# A nanobody at the surface of ParA

The target was the chromosome partitioning protein ParA from Alcaligenaceae, possibly a single domain of it: MEMKILAVAQGKGGVGKTTTAVNTSFEAAEAGARVLVVDLDSGDLSKTMARFKLEIAASALFLDSPPVVPTHESSISLIAADQLLANLIYMPLETALRNFRVNLSAFAEKGYDLCVIDTAPGVSIALAAALHAADAVISPVEMEEYSIEGIKKMMRVILNARQRNPKLQFLGLLPSMVDRRNPRQVRHLAEVRAAHEKLLAPVTIGLRTSVAEAQSIGEPVWKSKKTTARAAGAEMRALGQYIRTKMGVKA

The starting binder was a nanobody (VHH): DVQLVESGGGLVQPGGSLRLSCAYSGSTSSINALDWYRQAPGKERELVAGILISRGGYADSTNYADSVKGRFTISRDSAKNTVYLQMNSLKPEDTAVYYCNAVTFRIPNFNNYWGQGTQVTVSS

Predicted complex (target, then binder):
């Protein structure tokens, strides 16, 4: 079976990207997938998932000399972010894209079913490399930070990436951290649905303290015993099932 | 399905202007992007200009390749189902076959529809 690669991309920094990557990885692992997680951002995901860390740093995926892929028995493996990722701005774009795709494909041969890439925010070499390698991209959108222009910018980034990677699919805009008690955010969600219904994933992720709390201890939200975590857990499991179904990830 | 027909190409002197038109038909309500590409002999097809369509009364978004910014303008007339490329200050390096492209999107798939192309030749 071929490893499927998911990029999680958000135009502006926020917790929706990391939340999506973490909980998607746990859901897939519980469904029986072997999951590789790649942190190309600031390291927040790497702290959350530190117990799964491999001895390979994320910057190594961009080198001409591919890393030796370790044998790993855990259902989740992490390629953690490192400080050398800051040096990507000095790398020729074509070299970075090629090296990342090639080095990541070496992990596919080791029996991984799903790779989840937590990308850097904004337009960057890391985002371009993730989209170049990916089979699909999902884009969290936080209603507090929502704008029509931000959505358009992300869509153009995805369409541009498809010129080099025509197989790239889009799993949709994912309304995230929605506070249903906040009338402004409820209105923003309604506006996004009116303007961009066809771009929206069929799942919405609510604002819930139980999600942040679960992430602080490195656990999926549905493992929390709090009553408020039950709704969050159901949402996150629905998201993971949606992703796996659309991408054809074998469990 | 979307059908696209380009027109307006031709021979023009350097510094001249042309306006390309692309009439689109079929499942037009599903179109998310309308783009102009070009392909010069021996080169790969490249994006020249694009429109991302917005719904709900919001303005469309446009983008341009660096090589044509300030010289080319993309626009759309939704009542006529037509996208235009106004090309000013033409240079010999703009010589290419120009293609209209429509992108439709239904999660998770994009579909691309292409016209047959129209030749633009900039020569003294």
């Amino acid at each position: 079976m071929e490893m499927k690669i998911l990029a999680v991309a958000q135009g502006k920094g926020g917790v929706g990207k990391t939340t999506t990557a973490v909980n998607t990885s746990f859901e897939a692992a519980e469904a029986g997938a072997r999951v590789l997680v790649v942190d190309l951002d600031s390291g927040d995901l790497s702290k959350t998932m530190a117990r799964f860390k491999l001895e390979i740093a994320a910057s190594a995926l961009f080198l001409d000399s591919p890393p030796v892929v370790p044998t790993h028995e855990s259902s989740i493996s992490l390629i953690a972010a490192d400080q050398l990722l800051a040096n990507l701005i000095y790398m020729p774009l074509e070299t970075a894209l090629r090296n990342f795709r090639v080095n990541l494909s070496a992990f596919a041969e080791k029996g991984y079913d799903l790779c989840v890439i937590d990308t850097a925010p904004g337009v960057s070499i890391a985002l371009a490399a993730a989209l170049h390698a990916a089979d699909a991209v999902i884009s969290p959108v936080e209603m507090e930070e929502y704008s029509i222009e931000g959505i358009k910018k992300m869509m153009r980034v995805i369409l541009n990436a498809r010129q080099r990677n025509p197989k790239l699919q889009f799993l949709g805009l994912l309304p995230s951290m929605v506070d249903r008690r906040n009338p402004r955010q409820v209105r923003h969600l309604a506006e996004v649905r009116a303007a961009h219904e066809k771009l929206l994933a069929p799942v919405t992720i609510g604002l819930r303290t139980s999600v942040a709390e679960a992430q602080s201890i490195g656990e999926p939200v549905w493992k929390s015993k709090k009553t408020t975590a039950r709704a969050a857990g159901a949402e996150m499991r629905a998201l993971g099932q949606y992703i796996r179904t659309k991408m054809g990830v074998k469990a | 399905d979307v059908q696209l027909v380009e027109s307006g190409g031709g021979l023009v002197q350097p510094g001249g202007s042309l306006r390309l038109s692309c009439a689109y038909s079929g499942s037009t309500s599903s179109i998310n992007a309308l783009d102009w590409y070009r392909q010069a002999p021996g080169k790969e097809r490249e994006l020249v200009a694009g429109i991302l369509i917005s719904r709900g009364g919001y303005a469309d978004s446009t983008n341009y390749a660096d090589s044509v910014k300030g010289r080319f303008t993309i626009s759309r007339d939704s009542a006529k189902n037509t996208v235009y490329l106004q090309m000013n200050s033409l240079k010999p390096e703009d010589t290419a076959v120009y293609y209209c492209n429509a992108v439709t999107f239904r999660i998770p798939n994009f579909n691309n529809y292409w016209g047959q192309g129209t030749q633009v030749t900039v020569s003294s």

The site comprised helical stretches of the target around K152, R156 and A195, together with loops including L168 to G172. Numbering runs sequentially along each chain and follows no antibody scheme. Every residue named here from 148 upward belongs to the target, and all lower numbers to the binder.

Nothing here was measured; all structures and effects on binding were predicted. Each trial was made from, and compared with, the best design up to that point, called the parent sequence.

## CDR3 and the edge of CDR2

In trial 1, with F110Q, the binder was expected to bind far less tightly. The CDR3 phenylalanine had rested against target M155, I158, L159, R162 and F170, a largely hydrophobic patch. With glutamine, the binder could not be placed reliably on the target. A polar amide was probably a poor substitute for a ring covering so much nonpolar surface.

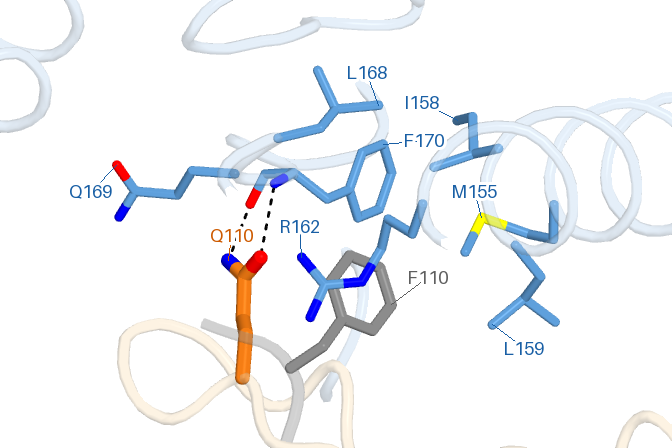
F110Q beside target M155, I158, L159, R162 and F170, with the old side chain in gray, the new one in orange and target residues in blue. These views use one predicted model apiece and draw its polar contacts as dashes; the description keeps to bonds found in a majority of the models.

The predicted consequence of P108I, in trial 2, was greatly weakened binding. This CDR3 proline had lain against target Q169 and K246 while its backbone hydrogen-bonded to that of F170. The isoleucine variant had no dependable docked structure. Proline restricts the backbone, so it may have held the loop in shape in a way that another nonpolar residue could not.

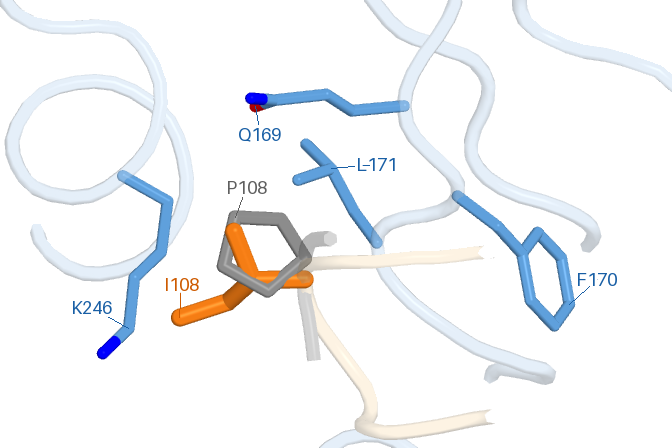
P108I with target Q169, F170, L171 and K246.

Trial 3 introduced R55G, and the computed effect on complex formation was a gain. In CDR2, R55 had placed its positive charge near that of target K198. Glycine removed that charge and formed a backbone hydrogen bond with A195, while the backbones of binder G56 and S29 gained bonds to A194 and K198, respectively. Relief of repulsion or a more pliable loop could explain the gain in this setting. R55G entered the parent sequence.

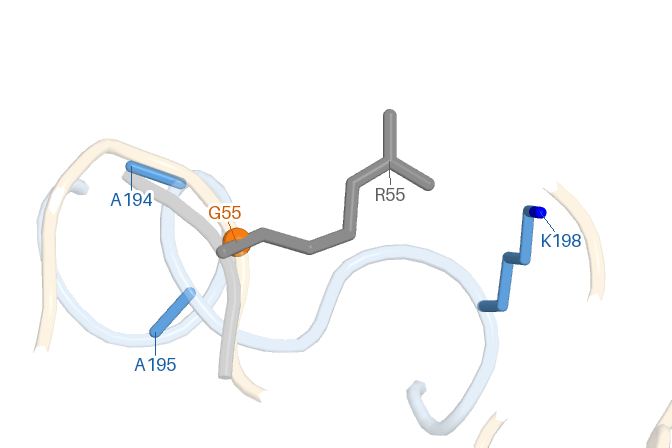
R55G with target A194, A195 and K198.

## Around R156 and the F170 loop

Were D35Q and G56R adopted, as in trial 4, the target was predicted to be held more weakly. D35 in CDR1 had formed a salt bridge with target R156, and G56 in CDR2 a backbone bond with A194. Neither replacement kept a consistent contact. Glutamine lacks the charge for a salt bridge and arginine is less accommodating than glycine, so either could have contributed. The parent sequence stood.

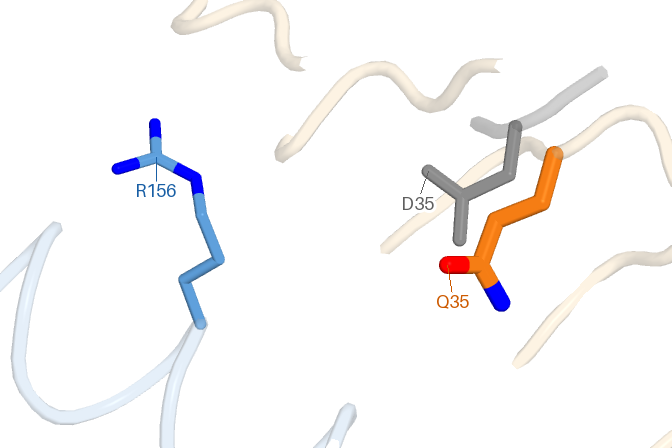
D35Q with target R156.

With S30A and D35N in trial 5, the binder was expected to bind much less tightly. CDR1 position 30 only grazed target K198, before and after. Asparagine, though nearly the shape of aspartate, lost hold of R156, and the backbone bonds from binder S29, G55 and G56 also disappeared. A second failure of a neutral amide suggested that the charge at 35 mattered, although its mutation was again paired with another.

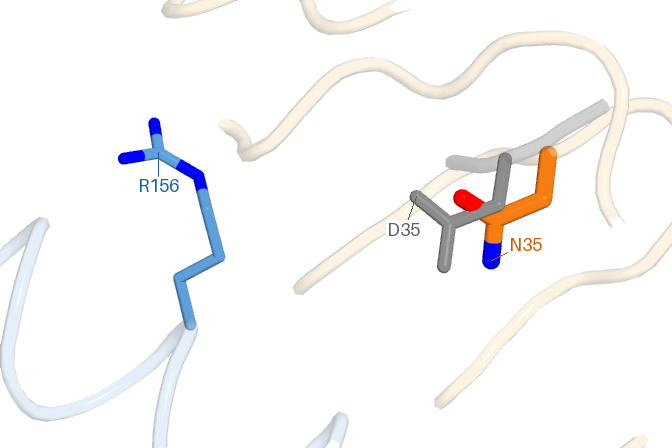
D35N with target R156.

Trial 6 combined G55I and P108L, and the modelled consequence was severely weakened binding. The parent had made backbone bonds from these positions to target A195 and F170, but the variant gave no trustworthy arrangement to inspect. Losing the proline was a plausible cause, given trial 2, and the part played by isoleucine at 55 remained unknown.

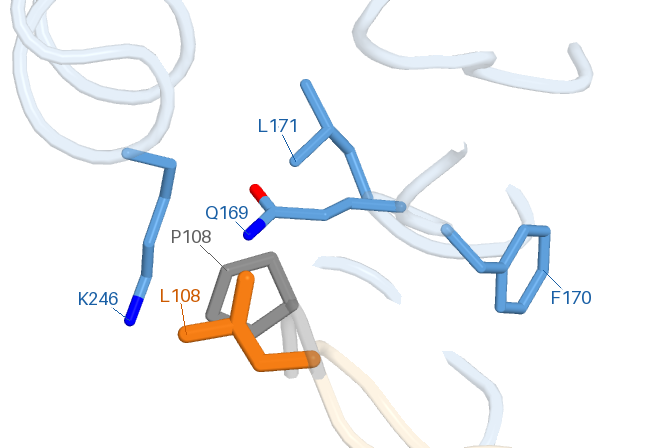
P108L with target Q169, F170, L171 and K246.

For D35Q with I107Y, in trial 7, the predicted effect on complex formation was a large loss. D35 had paired with target R156, and I107 in CDR3 had leaned on L171. After the mutations, the binder's position was uncertain. Tyrosine may have been too bulky beside L171, but the charge at 35 had been removed as well.

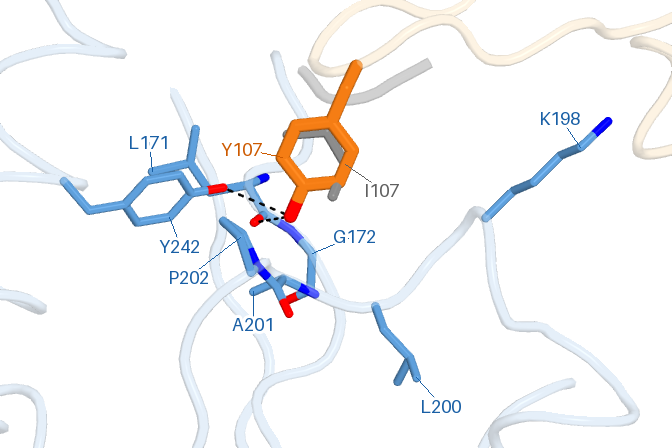
I107Y with target L171, G172, K198, L200 and Y242.

If G55S and F105W were adopted, as in trial 8, the target was expected to be held far more weakly. Serine kept the backbone bond to target A195 and added bonds to the A194 and A195 backbone. In CDR3, tryptophan retained phenylalanine's contacts with F170 and L199 and reached M155 and L159. Binder V103 and I107 also gained contacts, but F110 lost M155 and L159. The larger ring may have displaced F110, although serine's role was not separated. Added contacts did not guarantee a better design.

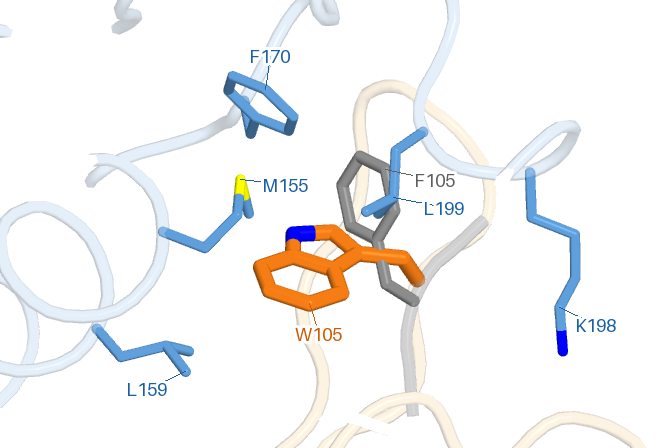
F105W with target M155, L159, F170, K198 and L199.

With I107M and F110Y in trial 9, the binder was predicted to bind far less tightly. I107 had met target L171 and F110 the neighboring hydrophobic patch, and without them no convincing complex emerged. Both substitutions look conservative, yet methionine is more flexible than isoleucine, and tyrosine brings a hydroxyl that is costly to bury. Either might have spoiled a close fit.

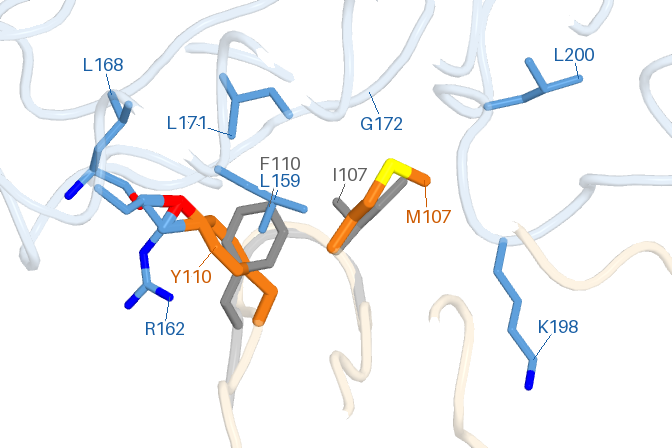
I107M and F110Y with target L159, R162, L168, L171, G172, K198 and L200.

## The helices and the adjoining loop

The computed consequence of Y58K and N109T, in trial 10, was greatly weakened binding. Y58 in CDR2 had covered target A195, whereas lysine found no lasting partner. N109 in CDR3 had hydrogen-bonded to Q169, which threonine merely brushed. An aromatic contact and a polar one were lost together, and this trial alone could not rank their importance.

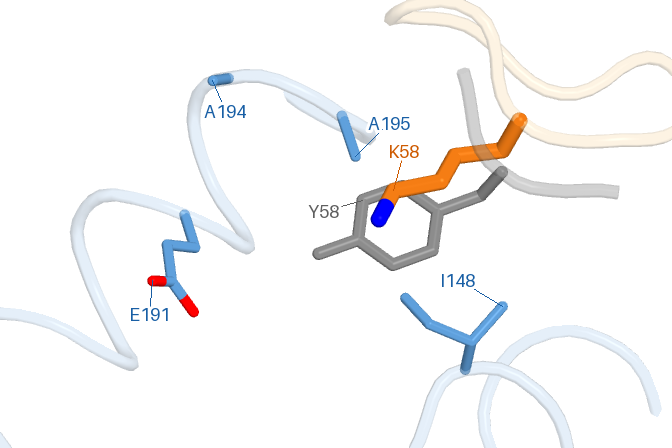
Y58K with target I148, E191, A194 and A195.

Trial 11 paired N32E with G55R, and the predicted effect on complex formation was a gain. In CDR1, N32 had hardly reached target L199, but the longer glutamate settled against it. The restored arginine kept the backbone bond with A195. Binder S54 gained a hydrogen bond to H196, while G56 lost its bond to A194.

Arginine at 55 was therefore acceptable in this setting, and the A195 bond did not require glycine. The new negative charge may have offset the positive charges of binder R55 and target K198, though no salt bridge appeared. Both mutations were carried forward.

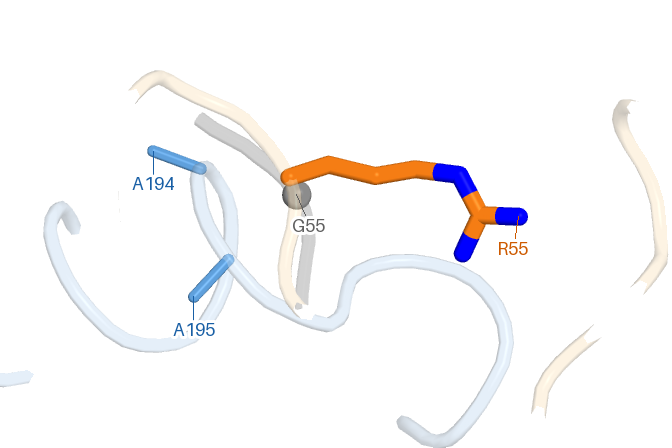
G55R with target A194 and A195.

Were P108G adopted, as in trial 12, the target was predicted to be held much more weakly. Glycine preserved the backbone bond to target F170 but gave up proline's contacts with Q169 and K246. Binder I107 gained a contact with G172, while N109 lost Q169, F110 lost M155 and S54 lost H196. The backbone bond alone appeared insufficient. Together with the isoleucine and leucine variants, this suggested that proline's ring both fitted the surface and positioned its neighbors.

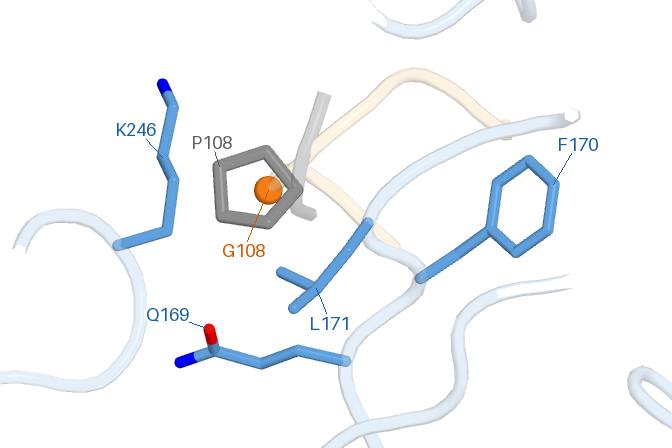
P108G with target Q169, F170, L171 and K246.

With L52T and A59D in trial 13, both in CDR2, the binder was expected to bind more tightly. Leucine had lain against target K152 and R156. Threonine kept K152, reached M155 and hydrogen-bonded to R156. A59 had only skimmed K152 in this parent, whereas D59 bonded to it through the backbone. Binder S29 also gained a further hydrogen bond to K198, I51 a backbone bond to R156, and S54 a contact with K152.

A small polar residue and an acid plausibly suited this positively charged stretch, though neither could be credited alone. Both joined the parent sequence.

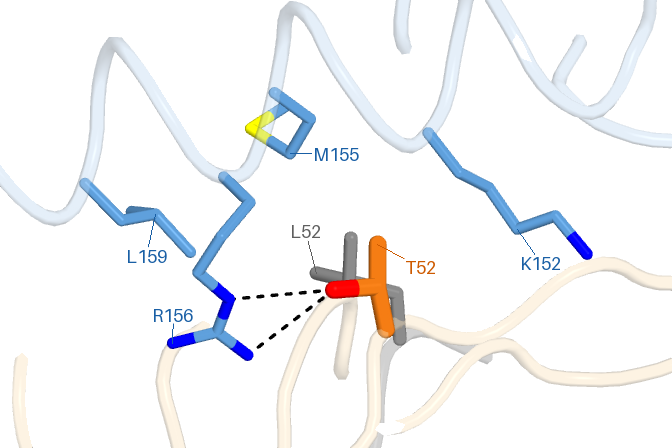
L52T with target K152, M155, R156 and L159.

Trial 14 tested the reversion E32N, whose modelled consequence was sharply weakened binding. The snug contact with target L199 became marginal, binder S29 lost its bonds to K198, and S54 drew away from K152. This single mutation showed the value of glutamate in the parent sequence, and suggested that it had driven the gain in trial 11. Its length, its charge or both may have steadied CDR1.

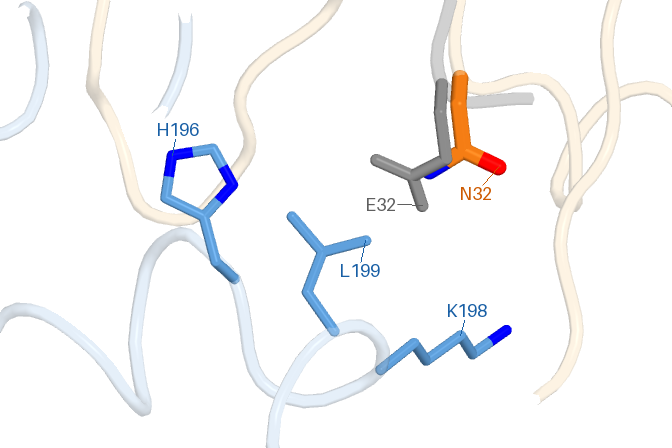
E32N with target H196, K198 and L199.

For Y58V with F105Y, in trial 15, the computed effect on complex formation was a large loss. Y58 had spanned target I148 and A195, but valine reached only I148. Tyrosine at 105 kept F170 and L199 and hydrogen-bonded to the F170 backbone, yet lost phenylalanine's contact with K198. Binder T52 and S54 no longer lay against K152, and S54 lost its bond to H196. The new bond apparently did not compensate for a loosened CDR2, though either mutation could have been responsible.

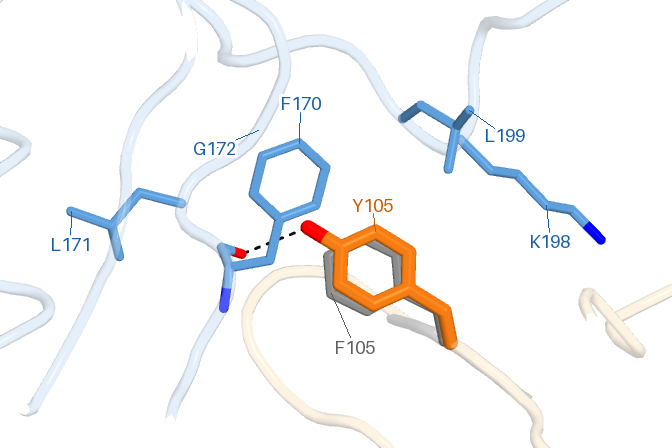
F105Y with target F170, L171, G172, K198 and L199.

If N109T were adopted alone, as in trial 16, the target was expected to be held about equally tightly. The hydrogen bond to target Q169 again gave way to a glancing contact, so it seemed dispensable. That pointed to Y58K as the likelier cause of the loss in trial 10, albeit in a different parent. N109 was retained.

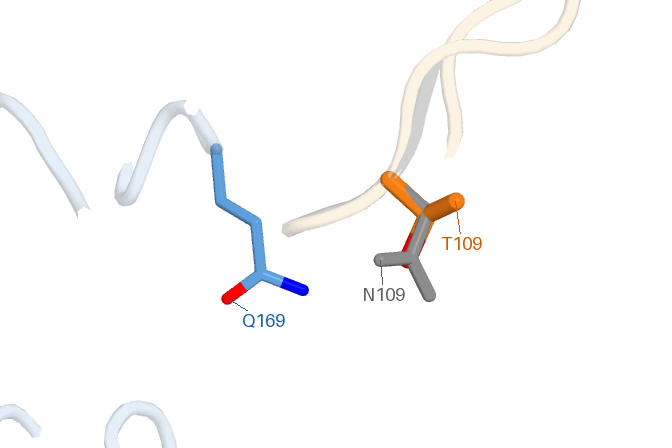
N109T with target Q169.

## The interface as a whole

The best design came from trial 13 and differed from the start by N32E, L52T and A59D, with position 55 back at arginine. Its interface was modelled with confidence, and it was predicted to bind far better than the starting nanobody.

Its sequence was: DVQLVESGGGLVQPGGSLRLSCAYSGSTSSIEALDWYRQAPGKERELVAGITISRGGYDDSTNYADSVKGRFTISRDSAKNTVYLQMNSLKPEDTAVYYCNAVTFRIPNFNNYWGQGTQVTVSS

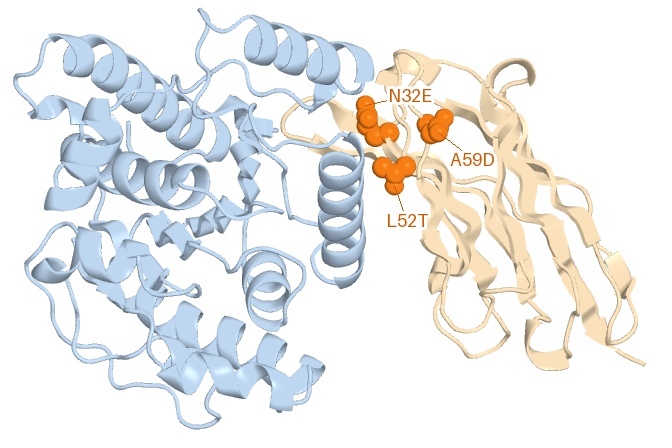
The whole final complex, with the target in pale blue, the binder in pale orange and side chains that differ from the start as orange spheres.

On the target's hydrophobic surface, the predictions favored a closely fitted CDR3, with F110 against M155, I158, L159 and F170, and P108 beside Q169 and K246. They also favored keeping F105 against F170 and L199, I107 against L171, and the CDR2 ring of Y58 across I148 and A195, although these three were only changed alongside other mutations.

Near the target's positive residues, the predictions favored acidic and small polar side chains: D35 paired with R156, T52 and D59 together along K152 and R156, and E32 against L199 near K198. Position 109 tolerated threonine, and the preference at 55 seemed to depend on its surroundings. The changes to avoid were replacing P108, making F110 polar, returning E32 to asparagine and, on less direct evidence, neutralizing D35, removing the ring at 58 or enlarging the CDR3 hydrophobic residues.